# Fitting a minibinder to a polar patch on an HD domain protein

How can a small protein grip a surface made largely of charged side chains, hydroxyl groups and exposed backbone, all of which water already satisfies? That is the problem posed by this site on an HD domain-containing protein from Bacillota.

Target sequence: MSNILEKAKEIARKAHLGQKDKAGEDYIYHPLWVSAHVDGEKTKTAALLHDVLEDTSVTSKDLLNQGIPREIVNSVIVLTRKSGEDYFDYIKRVKKDPVARQVKIADLKHNIDLSRLPKVTEEDIKRNKKYRKALEYLEN

Starting binder, 69 residues: SREERLMREFEEKLREVIRAFIRSGKPSAVYKIRVGGLEQTVVLFAGADPDEKFDKTRRLFLRKVRASQ

Predicted starting complex, target first:
Amino acid sequence: MSNILEKAKEIARKAHLGQKDKAGEDYIYHPLWVSAHVDGEKTKTAALLHDVLEDTSVTSKDLLNQGIPREIVNSVIVLTRKSGEDYFDYIKRVKKDPVARQVKIADLKHNIDLSRLPKVTEEDIKRNKKYRKALEYLEN
Amino acid sequence: SREERLMREFEEKLREVIRAFIRSGKPSAVYKIRVGGLEQTVVLFAGADPDEKFDKTRRLFLRKVRASQ
Repeated sequence: MSNILEKAKEIARKAHLGQKDKAGEDYIYHPLWVSAHVDGEKTKTAALLHDVLEDTSVTSKDLLNQGIPREIVNSVIVLTRKSGEDYFDYIKRVKKDPVARQVKIADLKHNIDLSRLPKVTEEDIKRNKKYRKALEYLEN
Repeated sequence: SREERLMREFEEKLREVIRAFIRSGKPSAVYKIRVGGLEQTVVLFAGADPDEKFDKTRRLFLRKVRASQ
């Protein structure tokens, strides 16, 4: 059991406290699921933190100061879409980082499962098509 | 405007939360700020730059305000 993995879980739980997913479940279950579906300590750690910089008040400096190795923090930065960035340009950047690539593949696989939603809207279907295209690109 | 009013109230509360955390001496804390029916969670760690934390957190809330309009 990795001290760094447990630290990342603690950070993610604090960062996502009170956040809900589209199905009304605690958001923390998403990064936990993604972490469970990737291989290796570094990749599992990045998976736990992959939405922390995008969706929460936590900064990359916070992650470093809390003991997350710089190489992992760098992959989390890669996983964080920049303001105004075209989605597929973002996916192209992600593909270049082996850790971020594996995390995003698992992330997309979790997010394309429409059966978790109580009601599927047209917006959900459009988003799902975009995600499937990104997944195909990342896997090849 | 609604945006200006909500942001002013949020920023005032955010400054209070950051100052209270610094005075507390705690290694970390989680706060919830509620303004205009919207909620923002703020995670603070000791040693963090308060200005950087303020700027990032205000941008997160601004995004929520604009999405609610």

All structures and binding effects here are computed, and none has been tested experimentally. The binder meets the target with two strands and its second helix. Each trial makes replacements in the reference, the best binder so far, which at first is the starting design.

## Trial 1: K53F+K56R

Problem: In the binder's second helix, K53 forms a salt bridge with target D62, lies against target S57 and hydrogen bonds to its backbone. Binder K56 also touches S57 and bonds to the target backbone at L53, T56 and V58. Is K53F+K56R predicted to improve on the reference?

Solution: No, it is a large step backward, with no reliable bound arrangement. Phenylalanine cannot supply lysine's polar bonds, which may contribute, but the two effects are not separated.

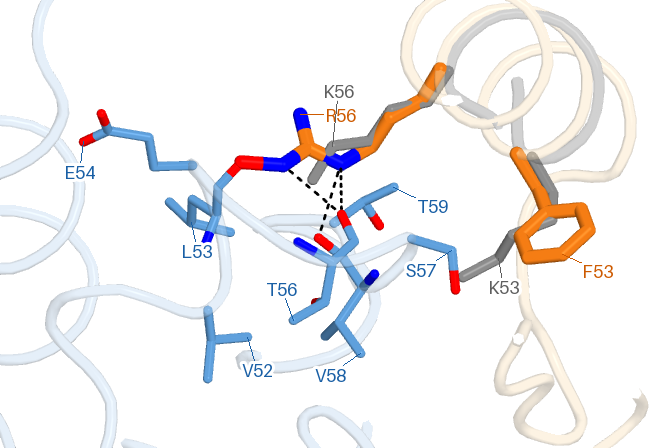
K53F+K56R near target L53, T56, S57 and V58, with old side chains gray, new ones orange and target residues blue. Only one of the repeated predictions is pictured each time, with dashes for its possible hydrogen bonds; the text follows the consensus of the predictions, so the two can differ.

## Trial 2: K53R

Problem: Arginine retains the positive charge with which binder K53 engages target S57 and D62. Is predicted binding preserved, improved or reduced following K53R?

Solution: Greatly reduced. The salt bridge and backbone hydrogen bond survive, and binder K56 gains contact with target V58, but position 53 stops packing against S57. Charge alone seems insufficient, and arginine's broad tip may fit less well.

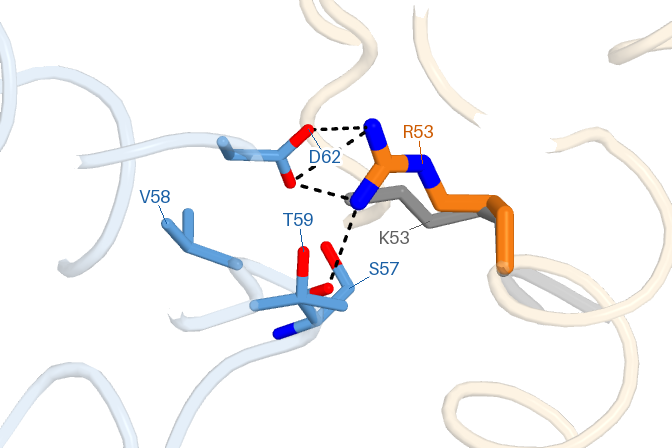
K53R beside target S57, V58, T59 and D62.

## Trial 3: V30L

Problem: V30, on the binder's first strand, rests against target K14 and L17. Does V30L bring about stronger modelled binding?

Solution: No, it weakens sharply. Leucine keeps the L17 contact but loses K14. Compact, beta-branched valine probably suits both the strand and the available space better.

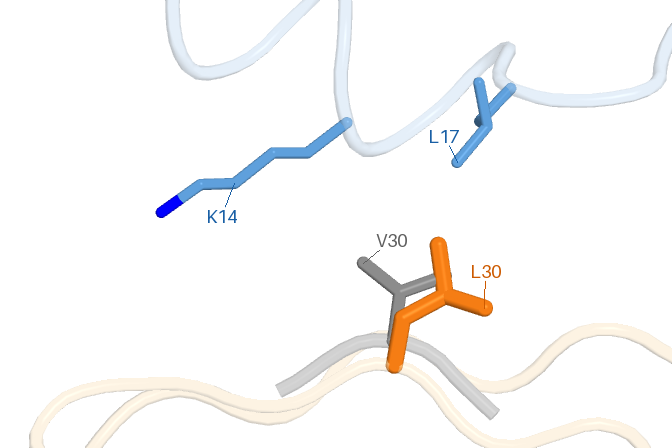
V30L beside target K14 and L17.

## Trial 4: E52T+K56Y

Problem: E52, in the binder's second helix, touches target T59 and forms a salt bridge with target K61, while binder K56 bonds to the target's loop backbone. Would E52T+K56Y be expected to raise or lower binding?

Solution: Lower it, most likely by a lot. No convincing complex emerges. Losing the salt bridge or the lysine's hydrogen bonds could each be responsible.

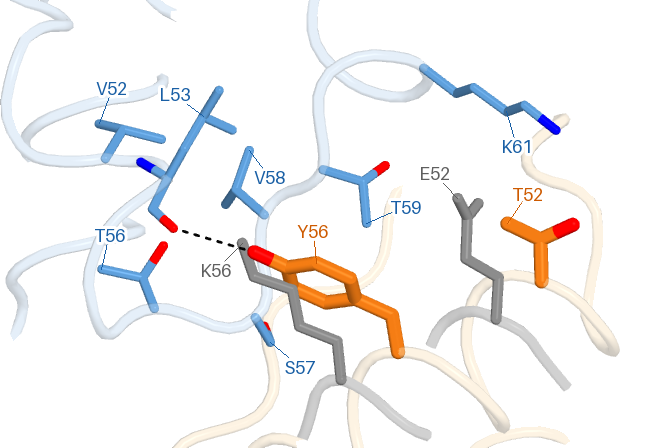
E52T+K56Y near target L53, T56, V58, T59 and K61.

## Trial 5: L60K

Problem: Farther along the same helix, binder L60 lies over target T56 and S57. Does L60K leave predicted binding unchanged?

Solution: No, it drops steeply, and the binder's placement becomes uncertain. A likely cause is the cost of putting a charge where a nonpolar side chain covers the loop.

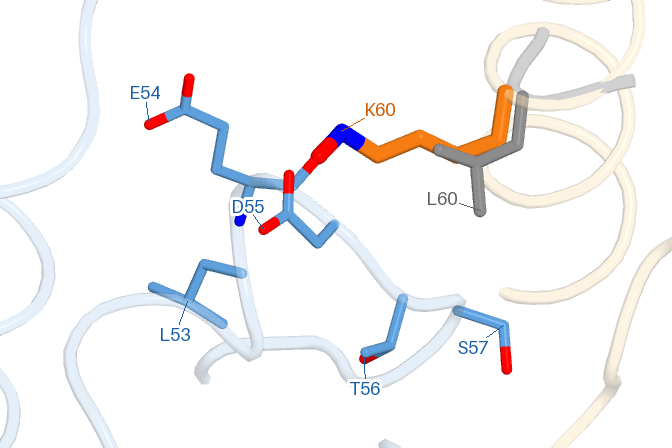
L60K near the target loop from L53 to S57.

## Trial 6: K53N

Problem: Suppose K53N shortens the binder side chain that reaches target S57 and D62. Would that be a predicted upgrade for binding?

Solution: No, a downgrade. Asparagine only grazes target T59 and D62, apparently lacking the reach and charge for lysine's bonds. New packing of binder F45 against target I11 and V58, and of binder K56 against V58, does not compensate.

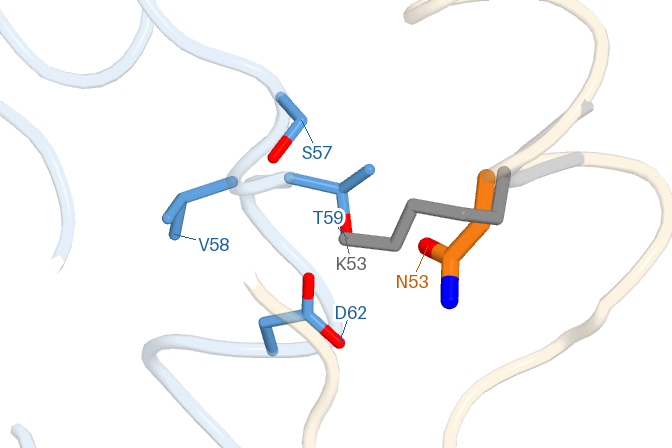
K53N beside target S57, V58, T59 and D62.

## Trial 7: L60F

Problem: Phenylalanine offers a larger nonpolar group where binder L60 meets target T56 and S57. Is L60F predicted to be an improvement?

Solution: No, a major step backward. The ring settles on target D55 instead. Binder F45 gains contact with target I11, but binder T41 and R63 lose their hydrogen bonds to the target backbone at L17 and E54. The added bulk may shift the whole interface.

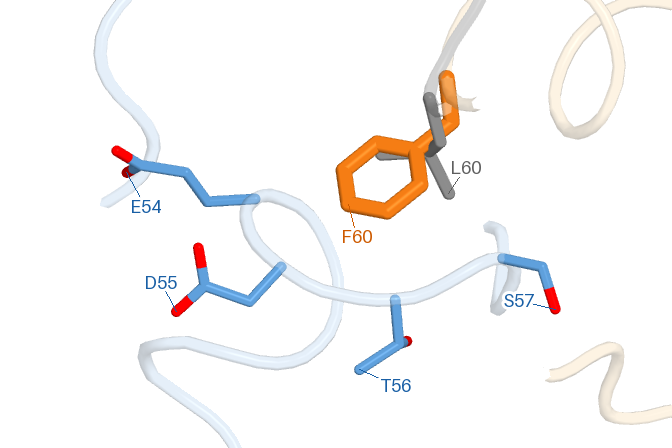
L60F beside target E54, D55, T56 and S57.

## Trial 8: T41Q+K53Q

Problem: T41, on the binder's second strand, hydrogen bonds to the backbone of target L17, while binder K53 holds target S57 and D62. Is computed binding preserved, improved or reduced following T41Q+K53Q?

Solution: Much reduced. Q41 touches L17 and bonds to the target backbone at A15 and L17, and binder F45 gains target V58. However, Q53 merely brushes D62, so the missing lysine interactions plausibly outweigh these gains.

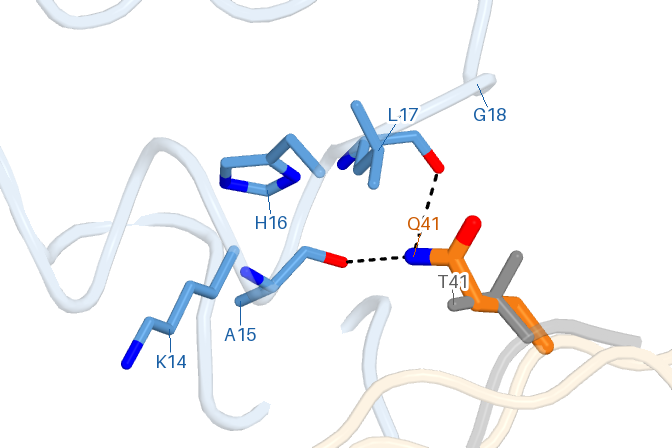
T41Q beside the target stretch from K14 to G18.

## Trial 9: A48F

Problem: A48 sits in a binder loop, in marginal contact with target D62. Does A48F bring about stronger predicted binding?

Solution: Yes, it does, and this variant becomes the reference. The ring itself hardly meets D62. Nearby, binder F45 gains packing with target I11, binder D49 meets target K61, and the backbone of binder G47 bonds to target N65, although binder K56 loses its packing with target S57. The benefit may be indirect, through a repositioned loop.

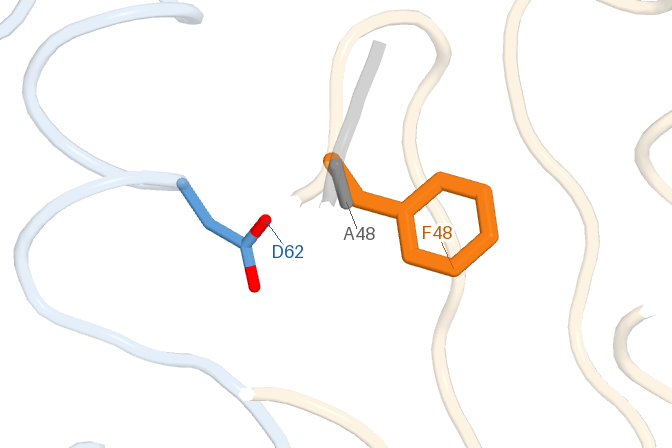
A48F near target D62.

## Trial 10: T41V+F45Y

Problem: On the new reference's second strand, T41 only skims target L17 and S57, while F45 lies against target I11, K14, D62 and Q66. Would T41V+F45Y be expected to raise or lower binding?

Solution: Raise it, most likely, and both replacements join A48F in the reference. V41 remains peripheral, Y45 keeps only D62 and Q66, and binder T57 loses packing with target S57, so the contacts do not explain the gain. Valine favors strands and tyrosine suits polar surroundings, but neither can be credited alone.

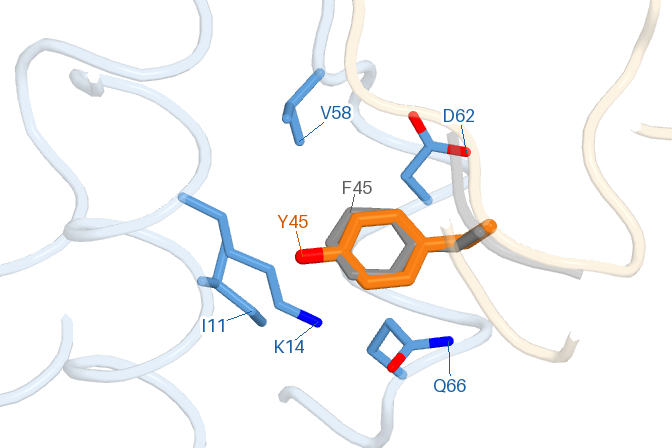
F45Y among target I11, K14, V58, D62 and Q66.

## Trial 11: T57I

Problem: T57, in the binder's second helix, now scarcely reaches target S57. Would swapping in T57I be an upgrade for modelled binding?

Solution: No, a downgrade. Isoleucine does pack against S57, but binder K53 stops doing so and binder E52 loses target T59. The larger side chain seems to displace more useful contacts.

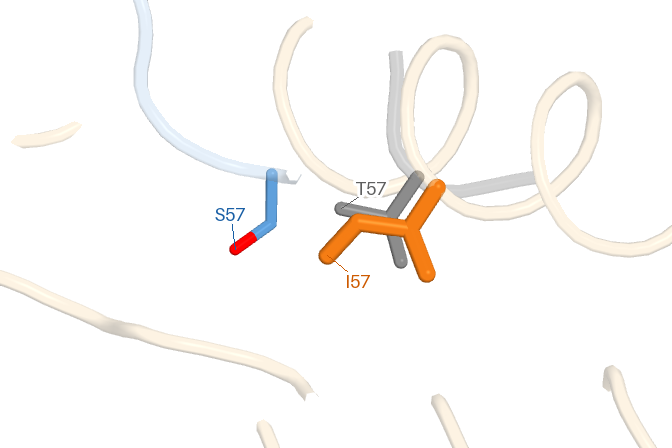
T57I beside target S57.

## Trial 12: S28V+V65I

Problem: S28, on the binder's first strand, hydrogen bonds to target K14, while V65, in its second helix, has no lasting target contact. Is S28V+V65I predicted to improve on the reference?

Solution: No, they are roughly equal, and the reference stays. V28 rests against K14, and I65 remains out of contact. Packing may offset the lost hydrogen bond.

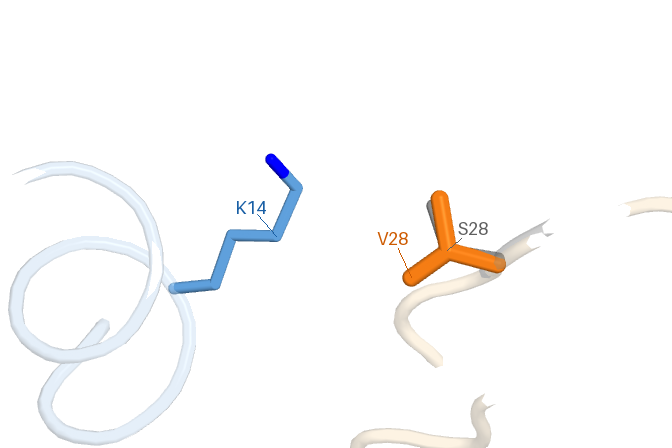
S28V beside target K14.

## Trial 13: D55E+T57I

Problem: In the binder's second helix, D55 makes no consistent target contact and T57 just grazes target S57. Is predicted binding preserved, improved or reduced following D55E+T57I?

Solution: Reduced. Binder E55 stays off the target, and I57 gains S57 at the cost of the same E52 and K53 packing as in trial 11. T57I therefore probably accounts for the decline.

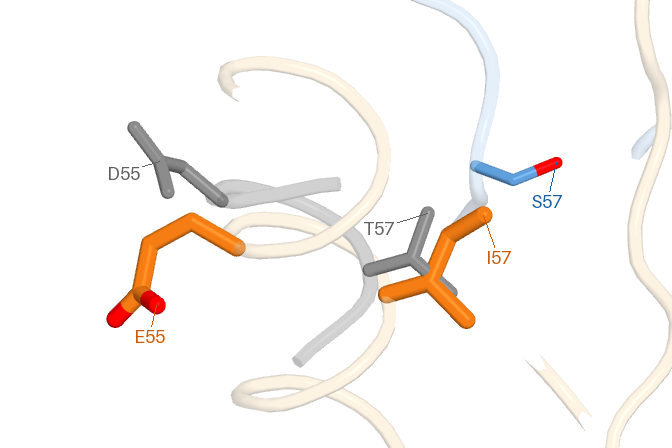
D55E+T57I with target S57.

## Trial 14: R34E

Problem: R34, on the binder's first strand, has no stable partner on the target. Does the charge reversal R34E bring about stronger computed binding?

Solution: No, it about matches the reference, which is retained. Glutamate finds no partner either, suggesting that charge matters little here.

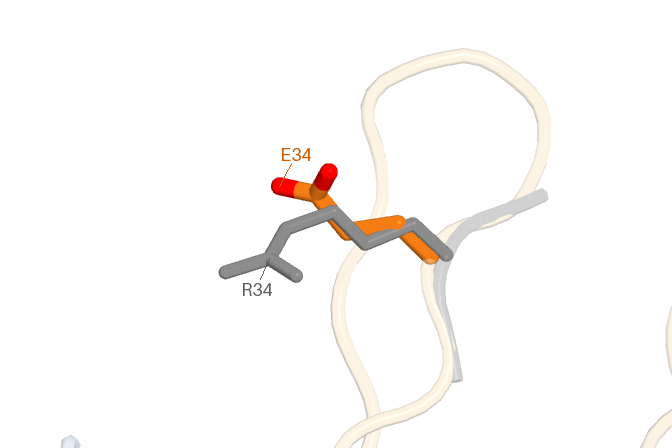
R34E, with no target residue close enough to be drawn.

## Trial 15: K53T+T57I

Problem: Binder K53 still bonds to target S57 and D62, and binder T57 lightly touches S57. Would K53T+T57I be expected to raise or lower binding?

Solution: Lower it, most likely. T53 only brushes target S57 and T59, and while I57 packs against S57, binder L60 loses that contact. Removing lysine's bonds probably hurts, though T57I is also unfavorable alone.

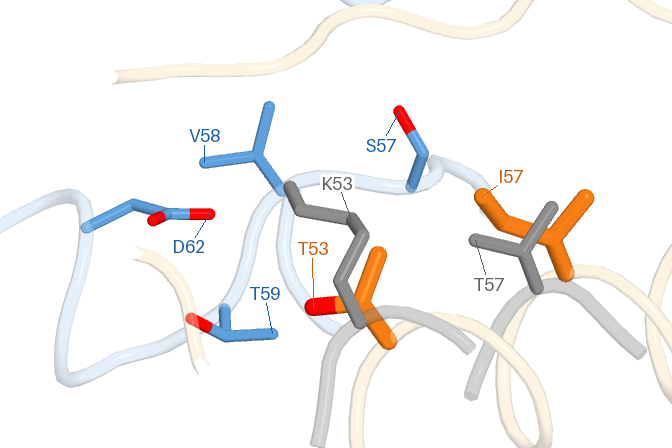
K53T+T57I near target S57, V58, T59 and D62.

## Trial 16: V42P+E52T

Problem: V42, on the binder's second strand, makes faint contact with target S57, and binder E52 rests on target T59. Does V42P+E52T leave predicted binding unchanged?

Solution: No, it falls sharply, with no dependable model of the complex. Proline removes a backbone hydrogen bond donor from the strand, and threonine is less suited to helices than glutamate. Either could distort the binding face.

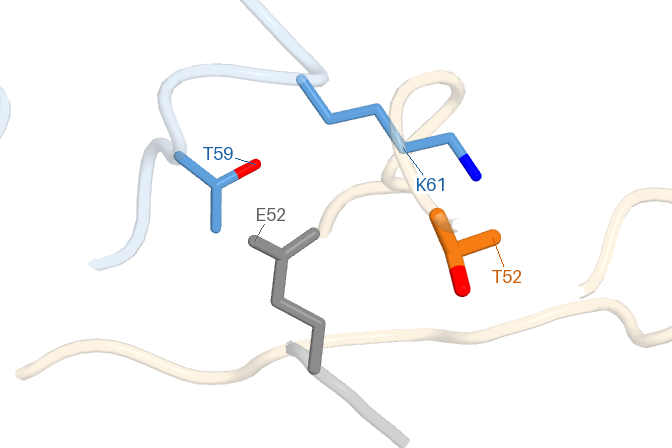
E52T near target T59 and K61, with the variant laid onto the earlier design's pose.

## Trial 17: E52P

Problem: Suppose E52P alone alters the helical binder position that lies against target T59. Would that be a predicted upgrade for binding?

Solution: No, a severe downgrade, with no trustworthy placement on the target. Proline may disturb the helix. Since both variants containing E52T also fare badly, losing glutamate itself may matter too.

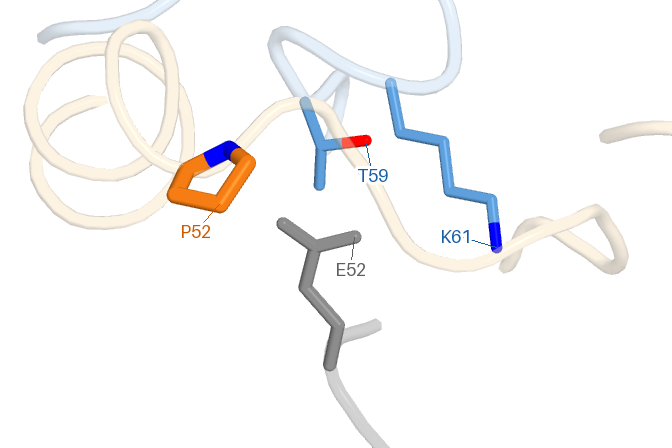
E52P near target T59 and K61, with the variant superimposed on the earlier design's pose.

## Trial 18: K56R

Problem: Binder K56 hydrogen bonds to the target backbone at L53, T56 and V58. Is K56R alone predicted to be an improvement?

Solution: No, a step backward. Arginine keeps the L53 and T56 bonds, trades V58 for target E54 and lies against target S57, while binder K53 loses its packing there. Lysine's compact ammonium group probably fits this cluster of carbonyls better than a flat guanidinium group does.

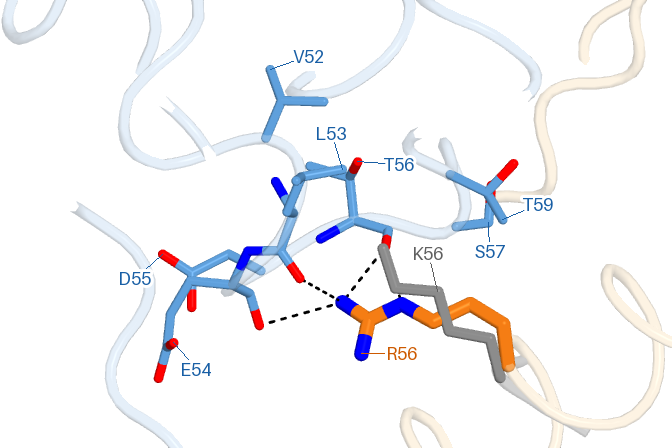
K56R beside target loop residues including L53, E54, T56 and S57.

## What this target wants

The best design is that of trial 10, carrying T41V+F45Y+A48F, and it is predicted to bind far better than the start, in a confidently modelled complex.

Final sequence: SREERLMREFEEKLREVIRAFIRSGKPSAVYKIRVGGLEQVVVLYAGFDPDEKFDKTRRLFLRKVRASQ

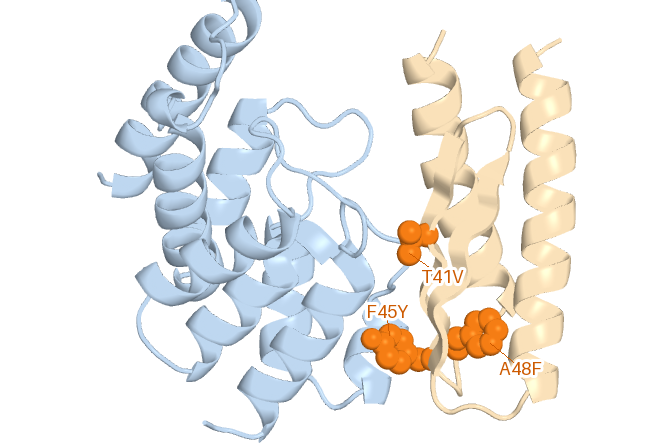
The final complex, with the target pale blue, the binder pale orange and the side chains of T41V+F45Y+A48F as orange spheres.

The predictions favor a helix that presents two lysines to the target's loop: K53 for the backbone of target S57 and the charge of D62, and K56 for the backbone of target L53, T56 and V58. Arginine is a poorer substitute at both. Beside them, the models prefer glutamate at binder position 52, against target T59, and leucine at 60, over target D55, T56 and S57.

On the strands, small side chains meet target K14. Valine is favored over leucine at binder position 30, while 28 appears to accept serine or valine. Binder V43, never varied, packs against target K14 and V58 and bonds through its backbone to target S57. Tyrosine at 45, against target D62 and Q66, is favored jointly with valine at 41, and phenylalanine at loop position 48 seems to help indirectly.

The predictions argue against replacing either lysine, placing lysine or phenylalanine at binder position 60, enlarging T57 to isoleucine, or putting proline into the contacting helix and perhaps the strand. At this site, a new contact appears to be worth little if it unsettles the lysines' hold on the loop.